Researcher: The target is a peptidase A2 domain-containing protein from the Microgenomates group: MKLPYYLAPGQPRSAGIPFVKVIYKNKTKKTTPVLTLVDSGAQVSYAPLDFALWLGIKVDHKHPLDLRGFNNVVTTCYPGLTTLEIDGRDIEIPVYYGGAANLQCILGQDPFFDLVKITFERYNNLFSIDWLIKSTKIN

The starting design is an 86-residue minibinder: SKAYEAERAVLEAVIKYKKPDKVNALLDKMAKEGFNKKLLEEAKKVAKKVLEEYDKSDELFDKYFEELRKIAEKIGKDYEEKVKNQ

In silico complex, binder last:
Amino acid sequence: MKLPYYLAPGQPRSAGIPFVKVIYKNKTKKTTPVLTLVDSGAQVSYAPLDFALWLGIKVDHKHPLDLRGFNNVVTTCYPGLTTLEIDGRDIEIPVYYGGAANLQCILGQDPFFDLVKITFERYNNLFSIDWLIKSTKIN
Amino acid sequence: SKAYEAERAVLEAVIKYKKPDKVNALLDKMAKEGFNKKLLEEAKKVAKKVLEEYDKSDELFDKYFEELRKIAEKIGKDYEEKVKNQ
């Protein structure tokens, strides 16, 4: 899939961000589509704790990770196995849940970047996500 | 809102701490802050069931977690109603 860098109305081109819409799912519960940052600098995927609470996702307390914010605020996050729908395709990966409702949703390296080839063409205001063969579900 | 924060706090206690004494300590703190004690005692009982099933049964975990979410919602709404009627 090819996507433009996201621009909020009235923002300059320099403010473009590689967001993709993701639906977070567990069993019969799901979110609306949520703008999620594709972030090669993040080791794992993150979402607000509220998503886990709403979806009823069991988190693993034995494997915490700390997310350090730009202002040195540290948020402890815990992994929970989550189904993500991206471009009509479902994947099941750990997402690290923590923080307040406004925590940035992030797709990070492990394991998401192992499932896809991502090409950033910021100069062209485009990025692409190309799925590898191992997806087990298509919506 | 203060109602949403109460609901979140109850659910977060079970998910984050996963230990009955820590969950009960949080709920006792909420009682001291003026949240409905009867609803908090109901929450303690259901939270114990959630924790007991956490690693045993996905089906029973889902059932009891949903029950707890409903009680947590009532706790928040009850508090909001008290504040509105002052």

Where does it sit?

Modeller: On a short target helix carrying Leu49, Asp50 and Leu53, and on nearby loops bearing Lys27, Lys29, Lys58, Val59 and His61. The binder's first helix meets the leucines and the aspartate, while its third and fourth helices face the lysines. All structures and binding effects here are computed estimates that experiments would have to confirm.

Researcher: What does leucine 11 to phenylalanine do in the binder's first helix?

Modeller: Predicted binding is weaker. Leu11 rests against the target's Leu53, and a rigid aromatic ring may fit that space poorly. The mutant has no reliable placement on the target to check this against.

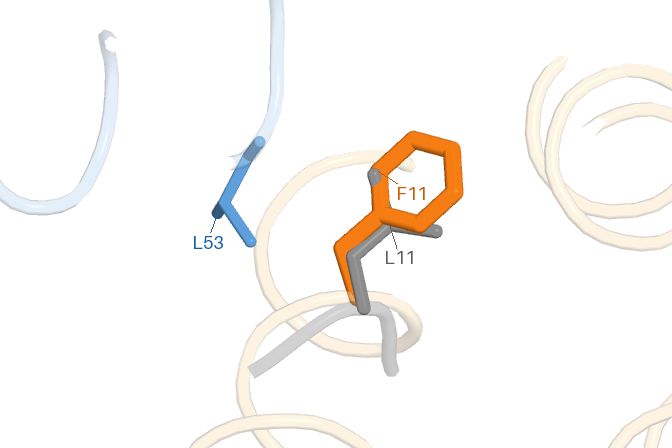
Leucine 11 to phenylalanine beside the target's Leu53, with the old side chain gray, the new one orange and target residues blue. These views use one predicted model apiece and draw its polar contacts as dashes; only those that persist from model to model count as bonds in the text.

Researcher: What about arginine 8 to threonine with aspartate 62 to threonine?

Modeller: The modelled interaction gets much weaker. Arg8 forms a salt bridge with the target's Asp50 and hydrogen-bonds to its Gly99 backbone, while the binder's Asp62 pairs with the target's Lys27. Short, neutral threonines can replace neither charge. The docking becomes uncertain, and either edit could be responsible.

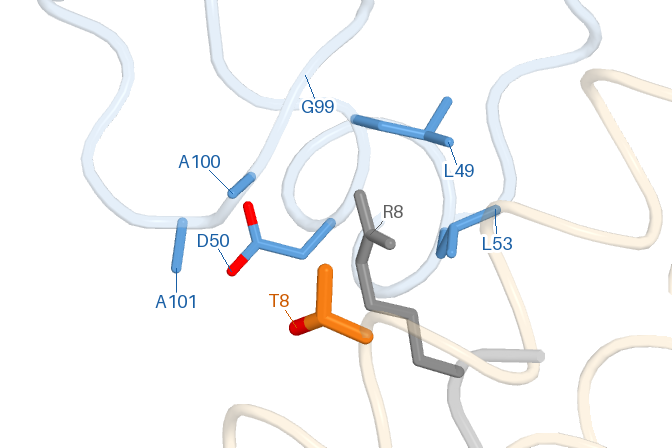
Arginine 8 to threonine, with the target's Asp50, Leu53 and Gly99.

Researcher: And arginine 8 to glutamine alone?

Modeller: Predicted binding is far weaker, so losing this arginine is enough by itself. No dependable pose emerges. Glutamine can donate hydrogen bonds, but it probably lacks the charge and reach to engage the target's Asp50 and Gly99 together.

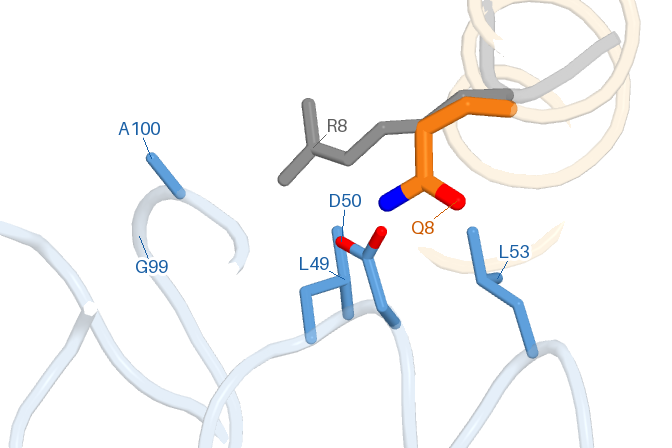
Arginine 8 to glutamine, overlaid on the parent's pose near the target's Asp50 and Gly99.

Researcher: Suppose we combine tyrosine 4 to arginine, isoleucine 15 to leucine, lysine 37 to alanine and isoleucine 75 to leucine.

Modeller: That mutant has much weaker predicted binding. In the parent sequence, Tyr4 hydrogen-bonds to the target's Asp50, and Ile15 lies against its Leu53 and Val59. The binder's Lys37 and Ile75 have no lasting contact with the target. Without a trustworthy pose, the loss cannot be assigned to any one edit.

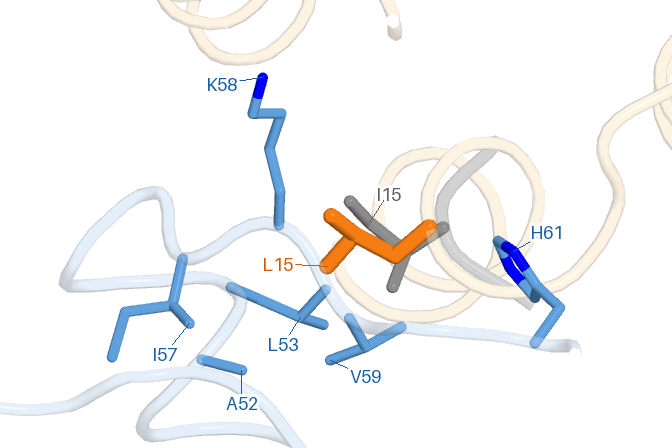
Isoleucine 15 to leucine, overlaid on the parent's pose near the target's Leu53, Val59 and His61.

Researcher: How does tyrosine 4 to lysine fare?

Modeller: Predicted binding is about the same. The hydrogen bond to the target's Asp50 disappears, and Lys4 finds no stable partner despite its complementary charge. That bond therefore seems dispensable. The parent sequence stays as it is.

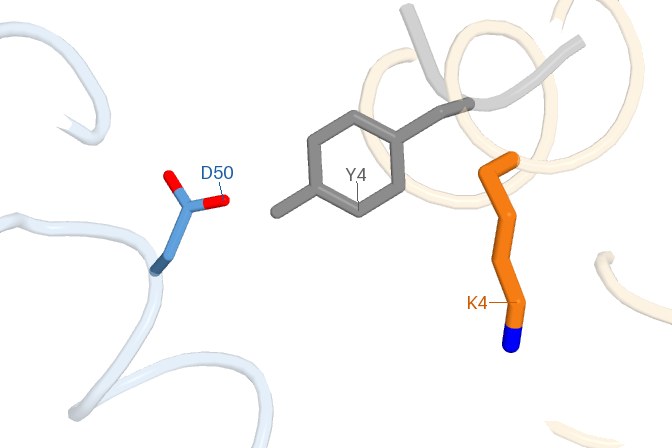
Tyrosine 4 to lysine, with the target's Asp50.

Researcher: What happens when arginine 8 to glutamine comes with lysine 18 to arginine?

Modeller: The modelled interaction gets far weaker. Lys18, in the loop after the binder's first helix, leans on the target's His61, but where an arginine would lie is unresolved. Gln8 alone is already very costly, and Arg18 does not rescue it.

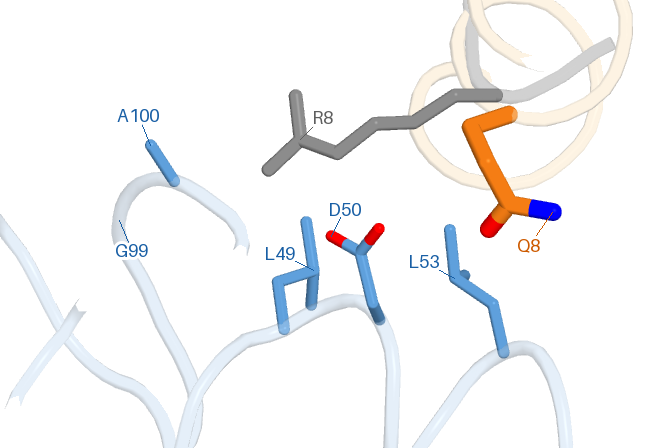
Arginine 8 to glutamine, overlaid on the parent's pose beside the target's Leu49, Asp50 and Gly99.

Researcher: Take arginine 8 to lysine, valine 14 to isoleucine, tyrosine 54 to arginine and glutamate 66 to aspartate.

Modeller: Together they give much weaker predicted binding, with no settled pose. Lys8 keeps the charge but lacks arginine's branched hydrogen-bonding tip. Arg54 puts a positive charge where the binder's tyrosine lies against the target's Lys58, and Asp66 shortens the acid that reaches the target's Lys29. Any of these could contribute. The binder's Val14 has no regular target contact to lose.

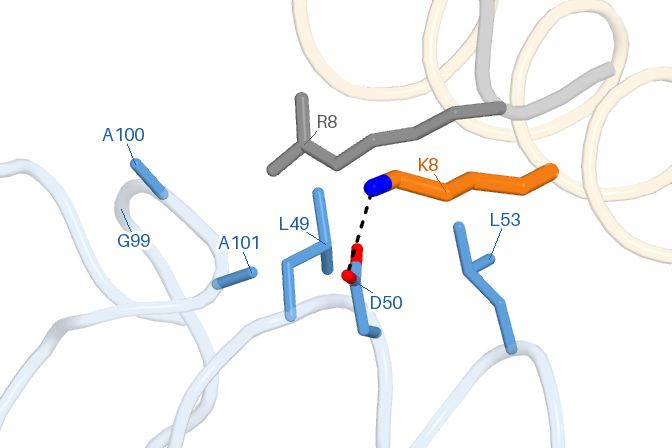
Arginine 8 to lysine, with the target's Asp50 and Gly99.

Researcher: What about tyrosine 54 to aspartate and aspartate 58 to glutamate?

Modeller: Predicted binding is far weaker. The binder's Tyr54 packs against the target's Lys58 and hydrogen-bonds to its Val59 backbone, while the binder's Asp58 forms a salt bridge with that same lysine. Extra negative charge sounds suitable there, but the ring is lost and the existing acid is lengthened. Geometry may matter more than charge, though the mutant's placement is too uncertain to tell.

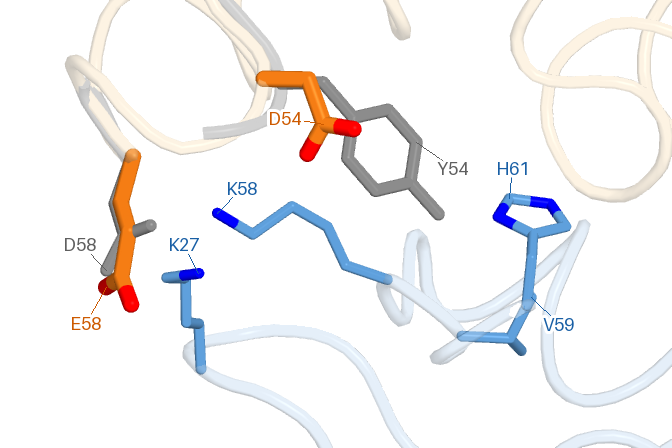
Tyrosine 54 to aspartate and aspartate 58 to glutamate, overlaid on the parent's pose near the target's Lys58 and Val59.

Researcher: How about isoleucine 15 to leucine, lysine 16 to valine, tyrosine 17 to proline and alanine 72 to methionine?

Modeller: The modelled interaction gets stronger, and this mutant becomes the parent sequence. Leu15 keeps the packing against the target's Leu53 and Val59 and adds its Ala52. In the binder's loop, Val16 meets the target's Tyr78, and Pro17 sits against its His61, which the tyrosine only grazed. Backbone hydrogen bonds from binder positions 15 and 16 to that histidine are lost, and Met72 has no steady target contact. Better nonpolar packing plausibly explains the gain, but no edit can be credited alone.

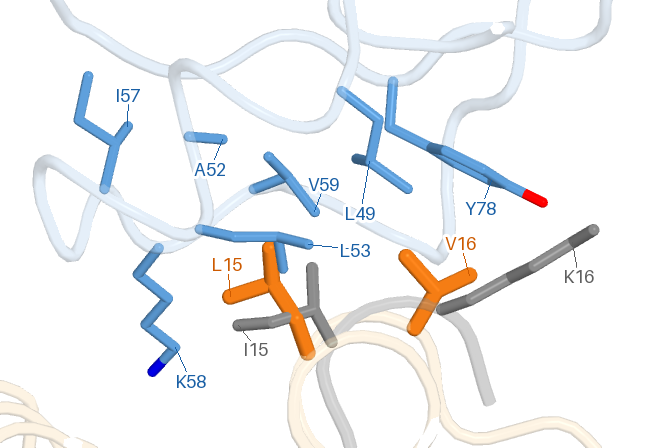
Isoleucine 15 to leucine and lysine 16 to valine, with the target's Ala52, Leu53, Val59 and Tyr78.

Researcher: In the fourth helix, what do phenylalanine 61 to aspartate and arginine 69 to serine do?

Modeller: They make predicted binding much weaker. Ser69 removes a positive charge near the target's Lys29, which might seem helpful. But Asp61 gives up the binder's ring against the target's Lys58, whose long hydrocarbon stem suits nonpolar packing. That is a plausible cause, although the edits are not separated and the pose is unreliable.

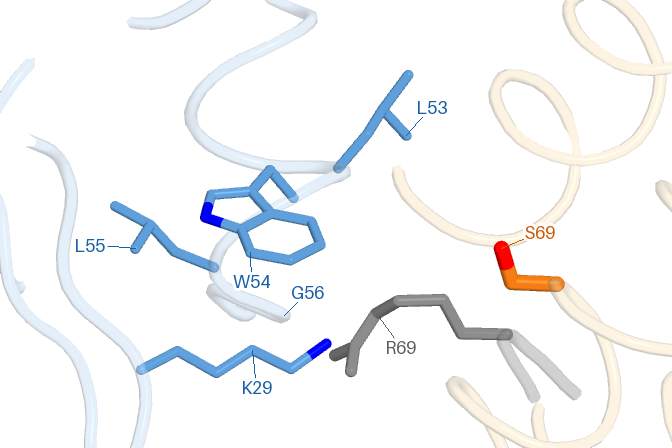
Arginine 69 to serine, with the target's Lys29, Leu53 and Trp54.

Researcher: And glutamate 7 to phenylalanine with valine 50 to isoleucine?

Modeller: Predicted binding is stronger, so both edits join the parent sequence. The contacts do not explain it. Glu7 only brushes the target's Trp54, neither Phe7 nor Ile50 touches the target consistently, and the binder's Leu15 loses the target's Ala52. The two nonpolar side chains may help the binder hold its own shape.

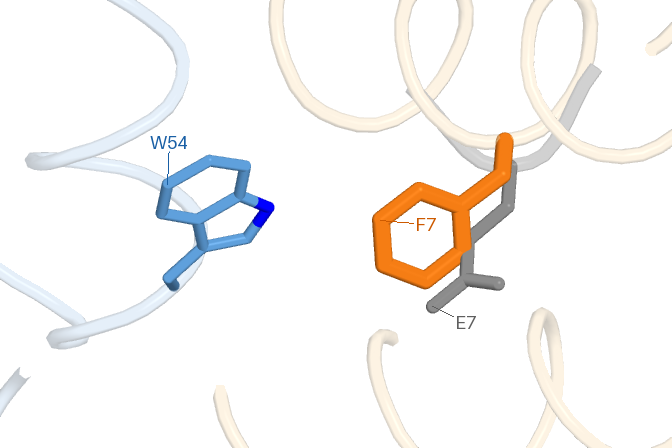
Glutamate 7 to phenylalanine, with the target's Trp54.

Researcher: What comes of leucine 15 to glutamine with phenylalanine 61 to tryptophan?

Modeller: The modelled interaction gets far weaker. Gln15 still meets the target's Leu53 and Val59 and adds hydrogen bonds to the backbone of its Ile57 and Val59. Trp61 still lies on the target's Lys58. However, the binder shifts: its Tyr4 loses a hydrogen bond the parent makes to the target's Trp54, and its Tyr54 loses the one to the target's Val59. A polar group in a greasy patch, or an oversized ring, may cost more than the new bonds repay.

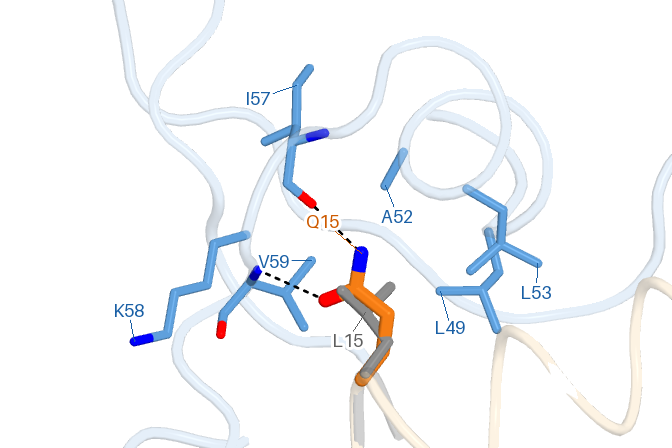
Leucine 15 to glutamine, with the target's Leu53, Ile57 and Val59.

Researcher: Consider arginine 8 to alanine, glutamate 12 to aspartate, tyrosine 54 to valine and phenylalanine 61 to leucine.

Modeller: Predicted binding is much weaker, and the binder finds no clear position. Each edit shrinks a contacting side chain. Ala8 cannot pair with the target's Asp50, Asp12 has less reach toward its Leu49, and Val54 and Leu61 remove the rings around its Lys58. Losing the arginine could be sufficient.

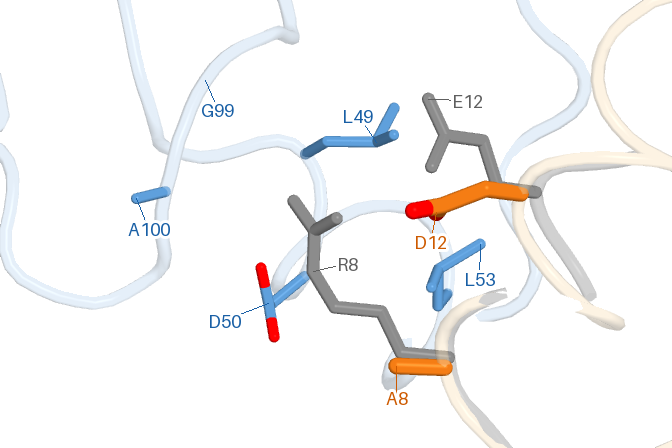
Arginine 8 to alanine and glutamate 12 to aspartate, overlaid on the parent's pose near the target's Leu49, Asp50 and Gly99.

Researcher: What about lysine 18 to glutamate with tyrosine 54 to asparagine?

Modeller: The modelled interaction is essentially unchanged, and the parent sequence is kept. Glu18 drops the hydrogen bond that Lys18 now makes to the target's Tyr78. Asn54 loses the tyrosine's packing and its bond to the target's Val59, but keeps its backbone bond to the target's Lys58 and gains a hydrogen bond to its His61. So a ring at binder position 54 seems optional, at least in this pairing.

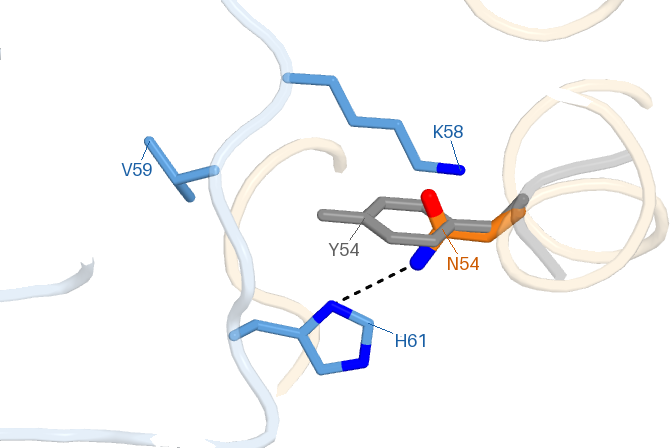
Tyrosine 54 to asparagine, with the target's Lys58, Val59 and His61.

Researcher: And arginine 8 to asparagine with glutamate 66 to aspartate?

Modeller: Far weaker binding is predicted, with no convincing pose. Neutral Asn8 cannot make the salt bridge to the target's Asp50, and Asp66 may fall short of its Lys29. The first resembles the glutamine edit, so this says little about the second.

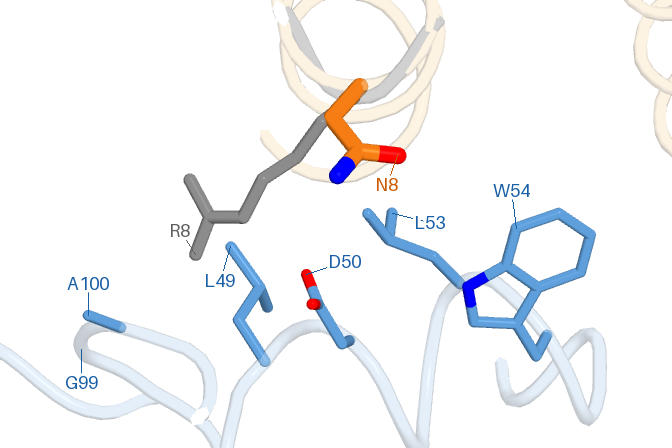
Arginine 8 to asparagine, with the target's Asp50, Trp54 and Gly99.

Researcher: What of arginine 8 to lysine, valine 16 to tyrosine, lysine 18 to tyrosine and phenylalanine 61 to tyrosine?

Modeller: The modelled interaction gets much weaker, and the docking is ambiguous. The binder's Val16 and Lys18 both touch the target's Tyr78, where large rings might crowd, and Tyr61 adds a hydroxyl near the target's Lys58. Lys8 again fails to sustain the interface, though always alongside other edits.

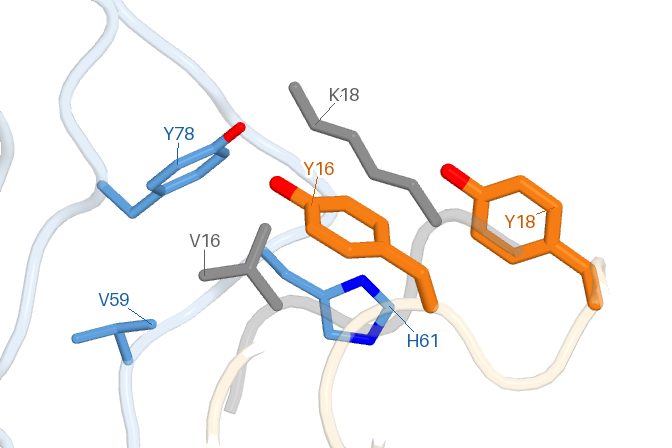
Valine 16 to tyrosine and lysine 18 to tyrosine, overlaid on the parent's pose near the target's His61 and Tyr78.

Researcher: What does lysine 19 to proline do?

Modeller: Predicted binding is stronger, and the edit is carried forward. Neither side chain has a persistent target contact, so the effect appears indirect. Proline restricts the backbone and may steady the binder's loop that presents Val16 and Pro17.

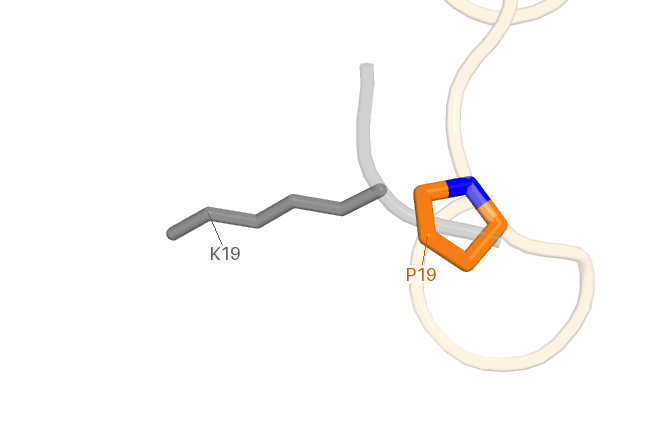
Lysine 19 to proline, with no target residue close enough to be drawn.

Researcher: Which design comes out best overall?

Modeller: That last mutant, with a confidently modelled interface and far stronger predicted binding than the start. It carries Phe7, Leu15, Val16, Pro17, Pro19, Ile50 and Met72: SKAYEAFRAVLEAVLVPKPPDKVNALLDKMAKEGFNKKLLEEAKKVAKKILEEYDKSDELFDKYFEELRKIMEKIGKDYEEKVKNQ

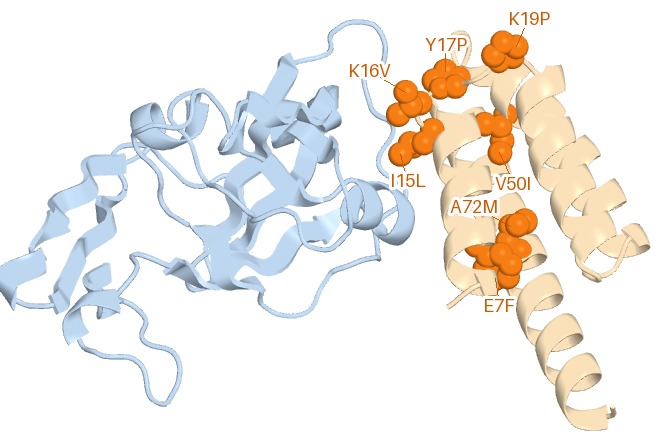
The final complex, with the target pale blue, the binder pale orange and side chains that differ from the start as orange spheres.

Researcher: So what does this target want from a binder?

Modeller: The predictions most clearly favor arginine at binder position 8, spanning the target's Asp50 and Gly99 backbone. Beside it, they favor aliphatic packing on the target's Leu53 from the binder's Leu11 and Leu15, followed by a compact, proline-rich loop meeting the target's Tyr78 and His61.

On the other flank, the best model keeps the binder's Phe61 against the target's Lys58 and its Phe65 against the target's Leu53. The binder's Asp58, Asp62 and Glu66 pair with the target's Lys58, Lys27 and Lys29, respectively. None of these binder residues is tested alone, so their individual importance is less certain. Binder positions 4, 18 and 54 tolerate some change.

The predictions argue against replacing the binder's Arg8 or putting phenylalanine at position 11. More tentatively, they disfavor a polar side chain at 15 and any swap of Phe61, even for another aromatic ring.